# Fitting a nanobody to a bacterial nucleotidyltransferase domain

A proline, set in a loop between a helix and a strand that both carry acidic residues, marks the site on our target, a nucleotidyltransferase domain-containing protein from a Clostridiales bacterium.

Target sequence: MMQCSCAKLLLEGGTCMPTVEAIRDAVNSLKSAYALRKVDIFGSYAEGRATPQSDLDLLVEFEKTGVSLIRLNALKYALEDALGLPVDIVHAPLPADSMIRPEKVVRVL

Starting nanobody: EVQLVESGGGLVQAGGSLGLSCSASGLTDSIFIMGWYRQAPGKQREFVARISTSGIAFYADTVKGRFTISRDNAKNTVYLQMNSLKPEDTAVYYCSSRTRSRDEYWGQGTLVTVSS

The predicted pose of the binder on its target:
């Protein structure tokens, strides 16, 4: 189980928020179990404006189509438990009519 | 009905310590995040600390190193140990909780007064 180290986060400005590296590690640890193909961070974390109250927004593409809501929720909970913050999963690729238009993404898988 | 009840507030001298607790009851969904906010007179409510069910905690810079958050998942109770208290820590402290479905609940607040 990979968790954010308090000593490392103290060196990065005094609040314990996950780094991009910690997010990448958590996502990669779940790759096989959830058949993850591509994962991008977007929203406040990608734009450098996240606070301790911010949700982590992820664009997630799976190896196969037809992923169930139960499986999506299980992935969400596994990431939340690993990172200690709320996670929003958006199924990628986005539909052409999507209201979600991320300006910046950070690839983690 | 979900209820959050804070306790432990009071008057303490600067440099002293105080422990707060908050118990949640009436839940219909699991609590993911429990935390503490505070509001001094004439100021906006500000974040103090929060902790997830897995024990991962985040702190405001102004309290880091002096305050410690912890929780007992079986009791749905969150604690805030406040050490090295300063007069600027004087505020009403509010307990908060957030479920995995993103429902948010607040307590009534408990007053902490730090005298110089």
């Amino acid at each position: 189980m990979m968790q954010c180290s308090c000593a490392k986060l103290l060196l990065e400005g005094g609040t314990c928020m996950p780094t991009v590296e910690a997010i990448r590690d958590a996502v990669n640890s779940l790759k096989s179990a959830y058949a993850l193909r591509k994962v991008d961070i977007f929203g406040s974390y990608a734009e450098g404006r996240a606070t301790p109250q911010s949700d982590l927004d992820l664009l997630v593409e799976f190896e196969k189509t037809g992923v169930s809501l139960i499986r999506l929720n299980a992935l969400k909970y596994a990431l939340e438990d690993a990172l200690g913050l709320p996670v929003d999963i958006v199924h990628a690729p986005l539909p052409a009519d999507s209201m979600i238009r991320p300006e910046k993404v950070v690839r983690v898988l | 009905e979900v209820q959050l009840v804070e306790s432990g507030g009071g008057l303490v001298q600067a440099g002293g310590s105080l422990g707060l607790s908050c118990s949640a009851s009436g839940l219909t969904d699991s609590i993911f995040i429990m935390g503490w906010y505070r509001q001094a007179p004439g100021k906006q409510r500000e974040f103090v600390a929060r902790i997830s069910t897995s024990g991962i905690a985040f702190y405001a810079d102004t309290v880091k190193g002096r305050f410690t958050i912890s929780r007992d998942n079986a009791k749905n109770t969150v604690y805030l140990q406040m050490n090295s208290l300063k007069p600027e820590d004087t505020a009403v402290y509010y307990c908060s909780s957030r479920t995995r479905s993103r429902d948010e609940y607040w307590g009534q607040g408990t007053l902490v007064t730090v005298s110089s």

Numbering runs sequentially along each chain and follows no antibody scheme. The proline, target Pro86, initially meets binder Phe32 and Arg98, in the first and third binding loops (CDR1 and CDR3). Each trial alters the reference, meaning the best binder so far. All structures and binding effects here are a model's presumably reasonable guesses, and none is measured.

## Trial 1

What does p.Ser52Thr do to binding?

Result: It greatly impairs predicted binding. Binder Ser52 in CDR2 rests against target Gly84, and with threonine no reliable pose emerges. There may be little room for a branched side chain.

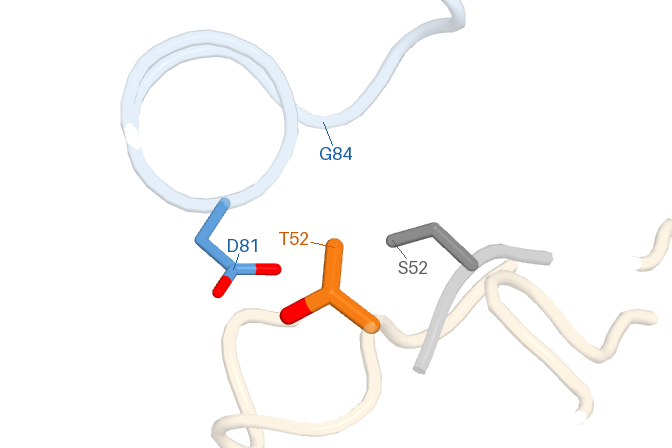
Close-up of p.Ser52Thr, with the old side chain gray, the new one orange, and target Asp81 and Gly84 blue. Each close-up shows one of several predicted models, with close polar atoms joined by dashes; the discussion ignores those that don't recur across predictions.

## Trial 2

Tighter or looser binding after p.Arg100Phe and p.Arg102Leu?

Result: Much looser, the model predicts. In CDR3, Arg100 forms salt bridges with target Glu80 and Asp81, and Arg102 with target Asp55 and Asp88. Hydrophobic replacements cannot pair with these acids, which may explain why the variant's placement is uncertain.

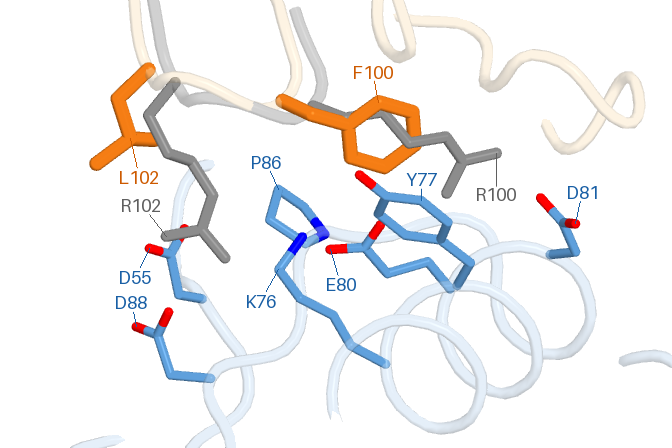
Substitutions p.Arg100Phe and p.Arg102Leu near target Asp55, Glu80, Asp81 and Asp88.

## Trial 3

Could you tell me whether p.Ser54Ala with p.Phe58Tyr improves affinity?

Result: Yes, predicted affinity improves, and both CDR2 substitutions enter the reference. Ala54 gives up serine's hydrogen bond to the target Asp81 backbone. Tyr58 keeps the ring's contacts with target Cys16, Met17 and Pro18, adds Thr15, Leu83 and Gly84, and hydrogen-bonds to the Leu83 backbone. Binder Tyr59 also gains a backbone bond to target Cys16. The new hydroxyl plausibly helps, though neither substitution is tested alone.

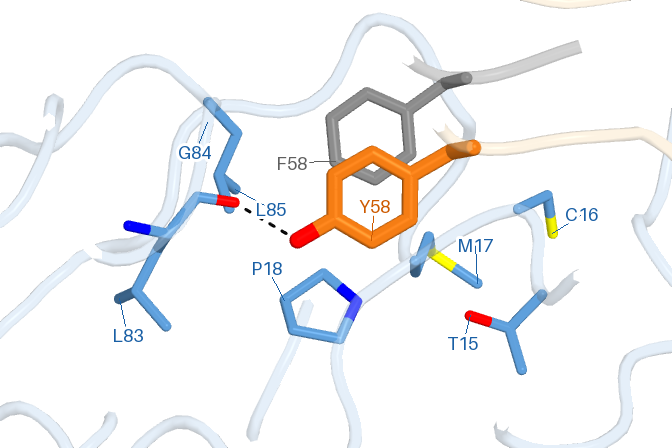
Substitution p.Phe58Tyr beside target Thr15 to Pro18 and Leu83.

## Trial 4

How do p.Phe32Met and p.Arg100Gln affect binding?

Result: They sharply weaken modelled binding, leaving no dependable pose. Methionine removes the ring lying against target Glu80, Gly84, Leu85 and Pro86, while glutamine removes the charge facing target Glu80 and Asp81. Either could be responsible.

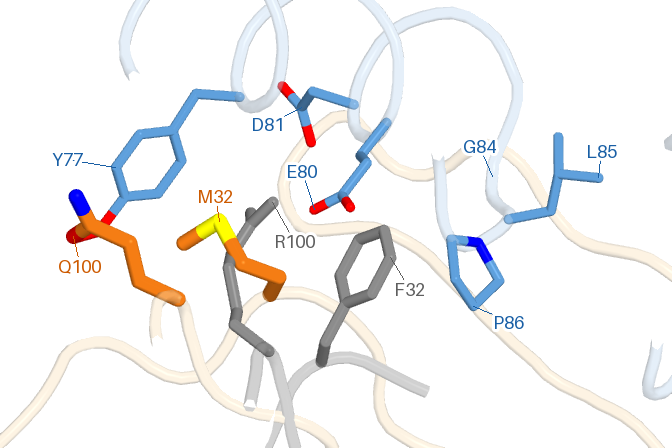
Substitutions p.Phe32Met and p.Arg100Gln near target Tyr77, Glu80 and Pro86.

## Trial 5

Is binding tighter or looser with p.Arg50Glu and p.Tyr58Ala?

Result: Far looser in the prediction, with no convincing placement. Binder Arg50 hydrogen-bonds to the target Pro52 backbone, and glutamate cannot replace it as a donor. Alanine also strips away the broad surface of binder Tyr58.

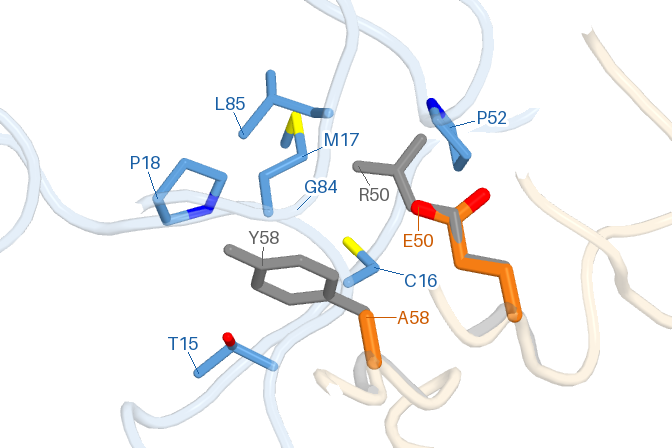
Substitutions p.Arg50Glu and p.Tyr58Ala near target Met17, Pro18 and Pro52.

## Trial 6

Would you kindly say whether p.Arg100Ser improves affinity?

Result: No, computed affinity drops steeply, and the pose becomes uncertain. Besides forming salt bridges, binder Arg100 lies against target Tyr77. Serine is probably too short to reach that ring on the helix.

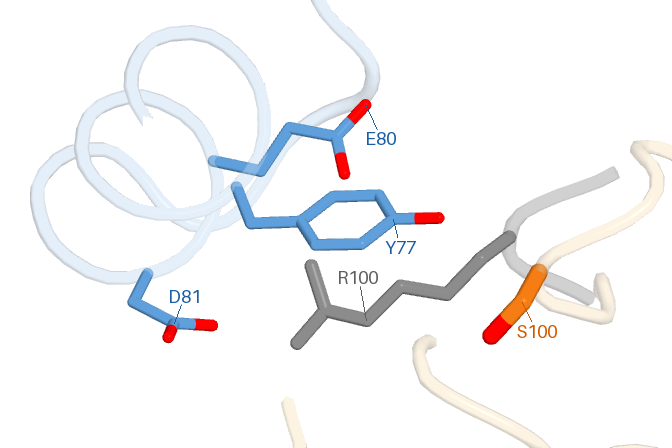
Substitution p.Arg100Ser opposite target Tyr77, Glu80 and Asp81.

## Trial 7

What happens to binding with p.Tyr58Met?

Result: Predicted binding suffers badly. Methionine touches target Pro18, Pro52 and Leu85, but loses the contacts with Thr15 to Met17 and the bond to Leu83. Binder Tyr59 also loses its backbone bond to target Thr15. A flexible chain seems a poor replacement for a hydroxyl-bearing ring here.

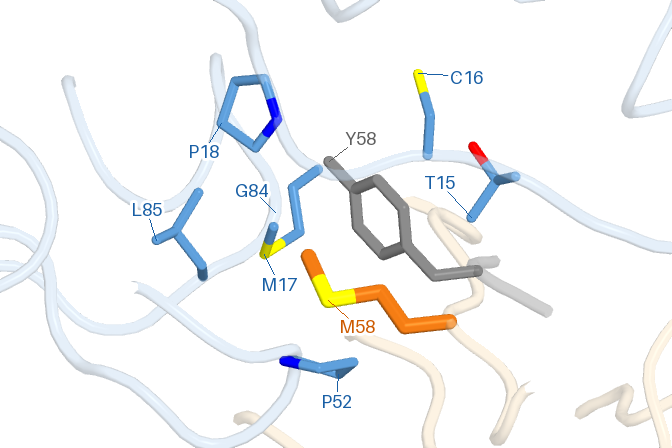
Substitution p.Tyr58Met among target Thr15, Pro18, Pro52 and Leu85.

## Trial 8

Tighter or looser after p.Ser52Asn and p.Tyr59Phe?

Result: Much looser, as modelled. Binder Asn52 gains hydrogen bonds to the backbone of target Glu80 and Asp81, but binder Phe59 only grazes target Thr15 and Cys16, where tyrosine pairs backbone to backbone. Binder Ile56 also loses target Ala82 and Leu83, suggesting that CDR2 shifts.

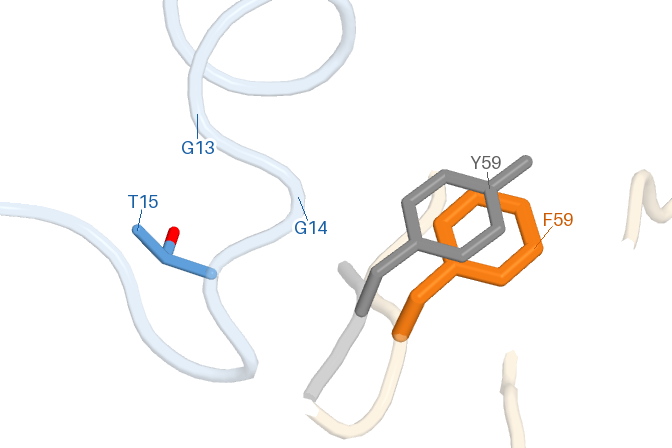
Substitution p.Tyr59Phe beside target Gly13, Gly14 and Thr15.

## Trial 9

May I ask whether p.Ile56Tyr with p.Tyr58Phe improves affinity?

Result: No, expected affinity falls a long way, and the binder cannot be placed reliably. Binder Ile56 sits against target Ala82, Leu83 and Gly84, where tyrosine may be too bulky. Phe58 lacks the hydroxyl but is accommodated in the starting nanobody, so suspicion leans toward Tyr56.

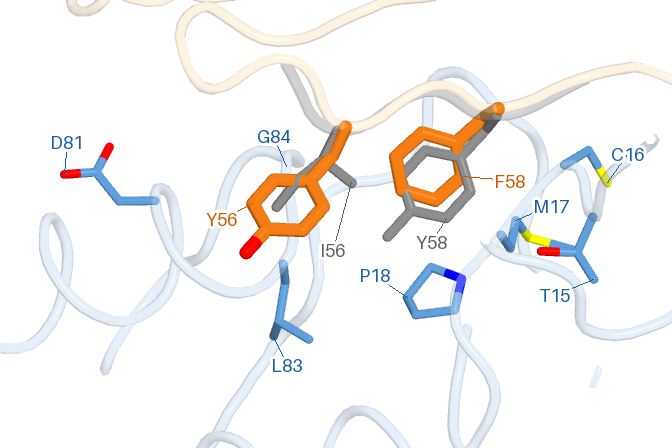
Substitutions p.Ile56Tyr and p.Tyr58Phe near target Met17, Leu83 and Gly84.

## Trial 10

What do p.Ile56Asn and p.Arg100Tyr do to binding?

Result: They severely impair predicted binding, and no trustworthy pose remains. Asparagine puts a polar group where isoleucine covers target Ala82 to Gly84, and tyrosine cannot form salt bridges with target Glu80 and Asp81. This trial cannot separate the two effects.

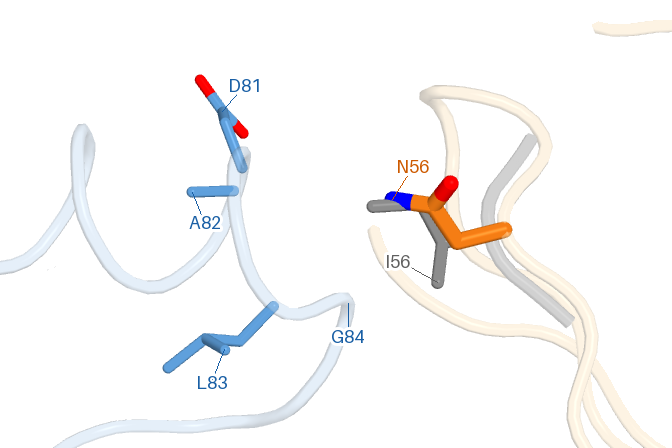
Substitution p.Ile56Asn beside target Asp81 to Gly84.

## Trial 11

Do p.Ile56Tyr and p.Tyr58Arg tighten or loosen binding?

Result: They loosen it greatly in the model, which finds no clear pose. Both original side chains meet target Leu83 and Gly84. Extra bulk and a new charge may each suit this largely nonpolar patch poorly.

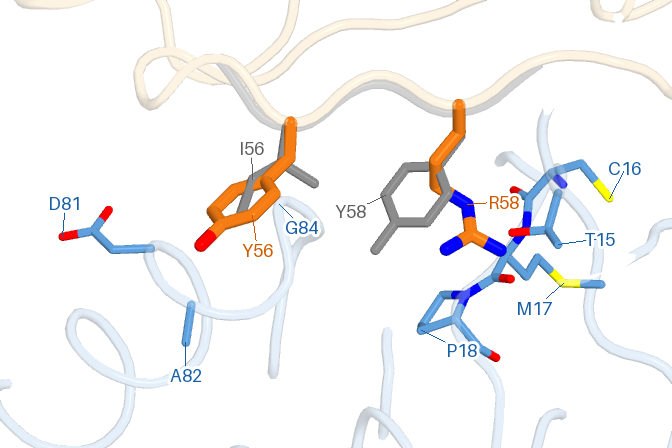
Substitutions p.Ile56Tyr and p.Tyr58Arg near target Met17, Ala82 and Gly84.

## Trial 12

Could you say whether p.Arg98Leu with p.Arg102Glu raises affinity?

Result: No, predicted affinity plunges, and the arrangement is uncertain. Both binder arginines pair with target Asp55, and Arg102 also with target Asp88. Leucine cannot form such pairs, and glutamate probably repels these acids.

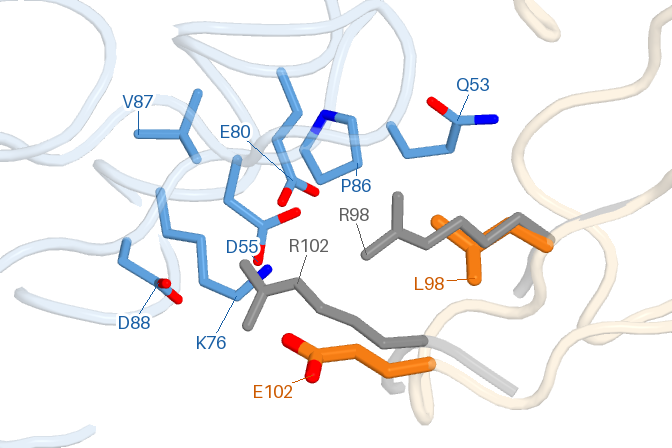
Substitutions p.Arg98Leu and p.Arg102Glu near target Gln53, Asp55 and Asp88.

## Trial 13

How does binding respond to p.Tyr59Lys and p.Arg100Tyr?

Result: Predicted binding strengthens, and both join the reference. Lys59 keeps the backbone bonds to target Thr15 and Cys16. Tyr100 gives up the salt bridges but stays against target Tyr77, suggesting that coverage matters more than charge there. The contacts do not clearly explain the gain. Since Tyr100 is tolerated here, Asn56 looks the likelier problem in trial 10.

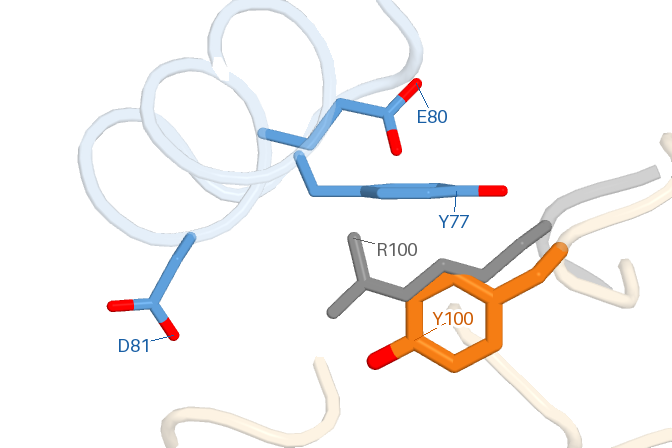
Substitution p.Arg100Tyr opposite target Tyr77, Glu80 and Asp81.

## Trial 14

Tighter or looser binding with p.Ile33Phe and p.Tyr100Arg?

Result: Far looser, by prediction. In CDR1, Ile33 touches target Leu85 and Pro86, whereas phenylalanine keeps only Pro86. Binder Arg100 regains its salt bridges, yet these do not rescue the design. Earlier references carry that arginine, so Phe33 may be the poorer fit.

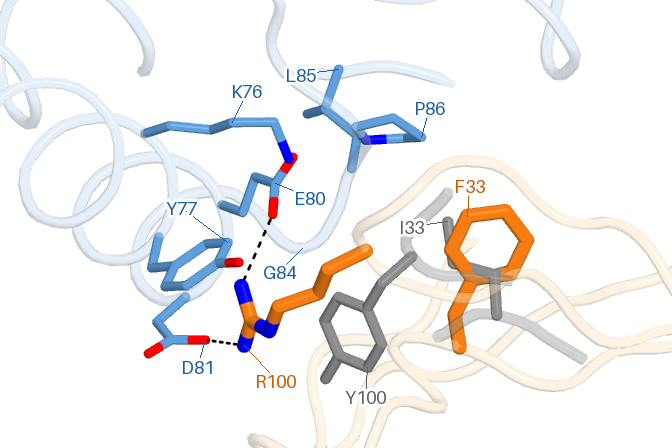
Substitutions p.Ile33Phe and p.Tyr100Arg near target Tyr77, Leu85 and Pro86.

## Trial 15

Would you tell me whether p.Phe32Pro with p.Tyr58Val improves affinity?

Result: No, modelled affinity drops heavily, with no credible pose. The binder loses one ring facing target Leu85 and Pro86 and another facing target Thr15 to Pro18. Proline may also distort CDR1.

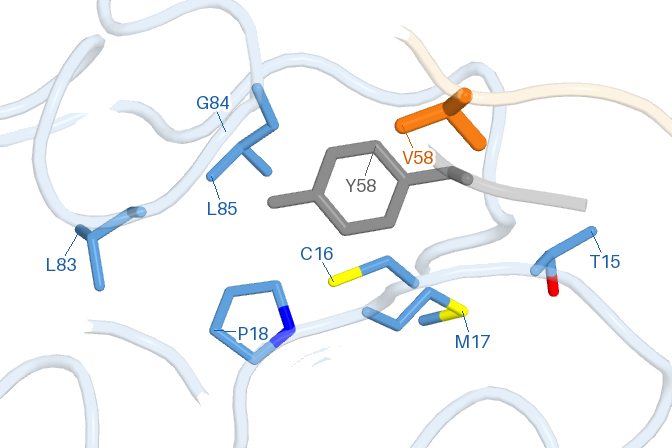
Substitution p.Tyr58Val beside target Thr15 to Pro18 and Leu83.

## Trial 16

What effect do p.Tyr58Leu and p.Arg102Gln have on binding?

Result: They strongly impair computed binding and leave the pose in doubt. Leucine cannot supply tyrosine's hydrogen bond to target Leu83, and neutral glutamine cannot keep the salt bridges to target Asp55, Glu80 and Asp88.

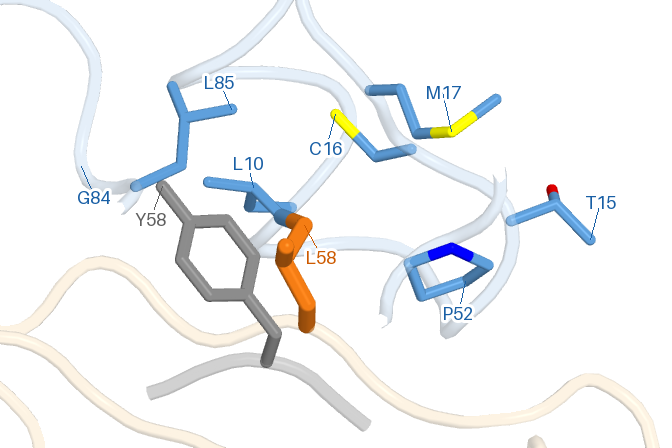
Substitution p.Tyr58Leu among target Cys16, Met17, Pro52 and Leu85.

## Trial 17

Is binding tighter or looser after p.Arg102Ile?

Result: Much looser, the model predicts, with no reliable placement. Binder Arg102 pairs with target Asp55, Glu80 and Asp88 and hydrogen-bonds to the Val87 backbone. This lone substitution suggests that those attractions outweigh any repulsion from nearby target Lys76.

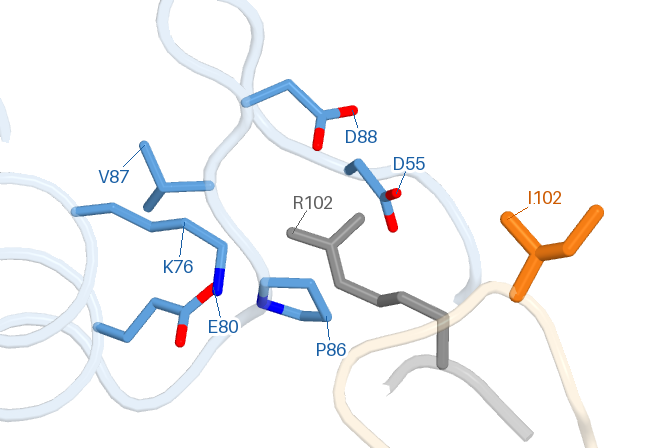
Substitution p.Arg102Ile among target Asp55, Lys76, Glu80 and Asp88.

## Trial 18

May I ask whether p.Arg50His improves affinity?

Result: Yes, predicted affinity improves, and His50 enters the reference. Histidine only brushes target Pro52, giving up arginine's backbone bond there and its contact with target Leu85. Meanwhile, binder Arg98 regains a hydrogen bond to the target Gln53 backbone, lost in trial 13. The shorter side chain may let its neighbours settle, though its own contacts do not explain the gain.

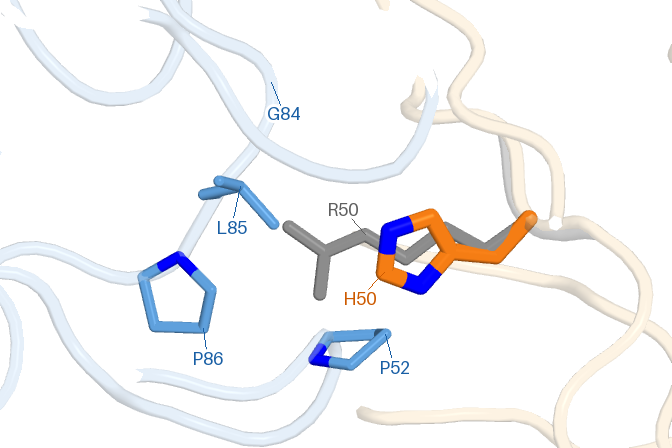
Substitution p.Arg50His near target Pro52, Leu85 and Pro86.

## What does this target want from a binder?

The best design carries p.Arg50His, p.Ser54Ala, p.Phe58Tyr, p.Tyr59Lys and p.Arg100Tyr, and is predicted to bind far better than the starting nanobody.

Final sequence: EVQLVESGGGLVQAGGSLGLSCSASGLTDSIFIMGWYRQAPGKQREFVAHISTAGIAYKADTVKGRFTISRDNAKNTVYLQMNSLKPEDTAVYYCSSRTYSRDEYWGQGTLVTVSS

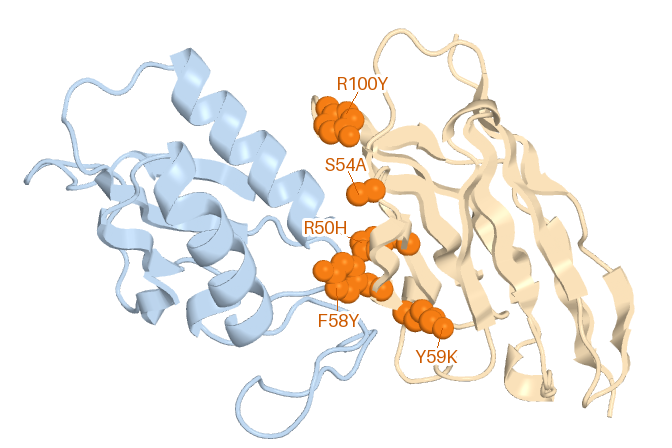
The final complex, with the target pale blue, the binder pale orange, and side chains that differ from the start as orange spheres.

The predictions favor tyrosine at binder position 58, spanning target Thr15 to Pro18 and bonding to the Leu83 backbone, with binder residue 59 pairing its backbone alongside. Over target Leu83 to Pro86, they favor the binder's aromatic Phe32, aliphatic Ile33 and Ile56, and small Ser52, although only Ser52 is tested alone.

In CDR3, they favor Arg102 facing target Asp55, Glu80 and Asp88, probably supported by binder Arg98. Binder position 100 appears to need a large side chain against target Tyr77, with charge optional, and position 50 does better with histidine than with arginine.

They disfavor removing the charge at binder position 102, losing the ring at 58, branching at 52 and shrinking 100 to serine. Less certainly, they also disfavor bulky rings at 33 and 56, and a polar side chain at 56.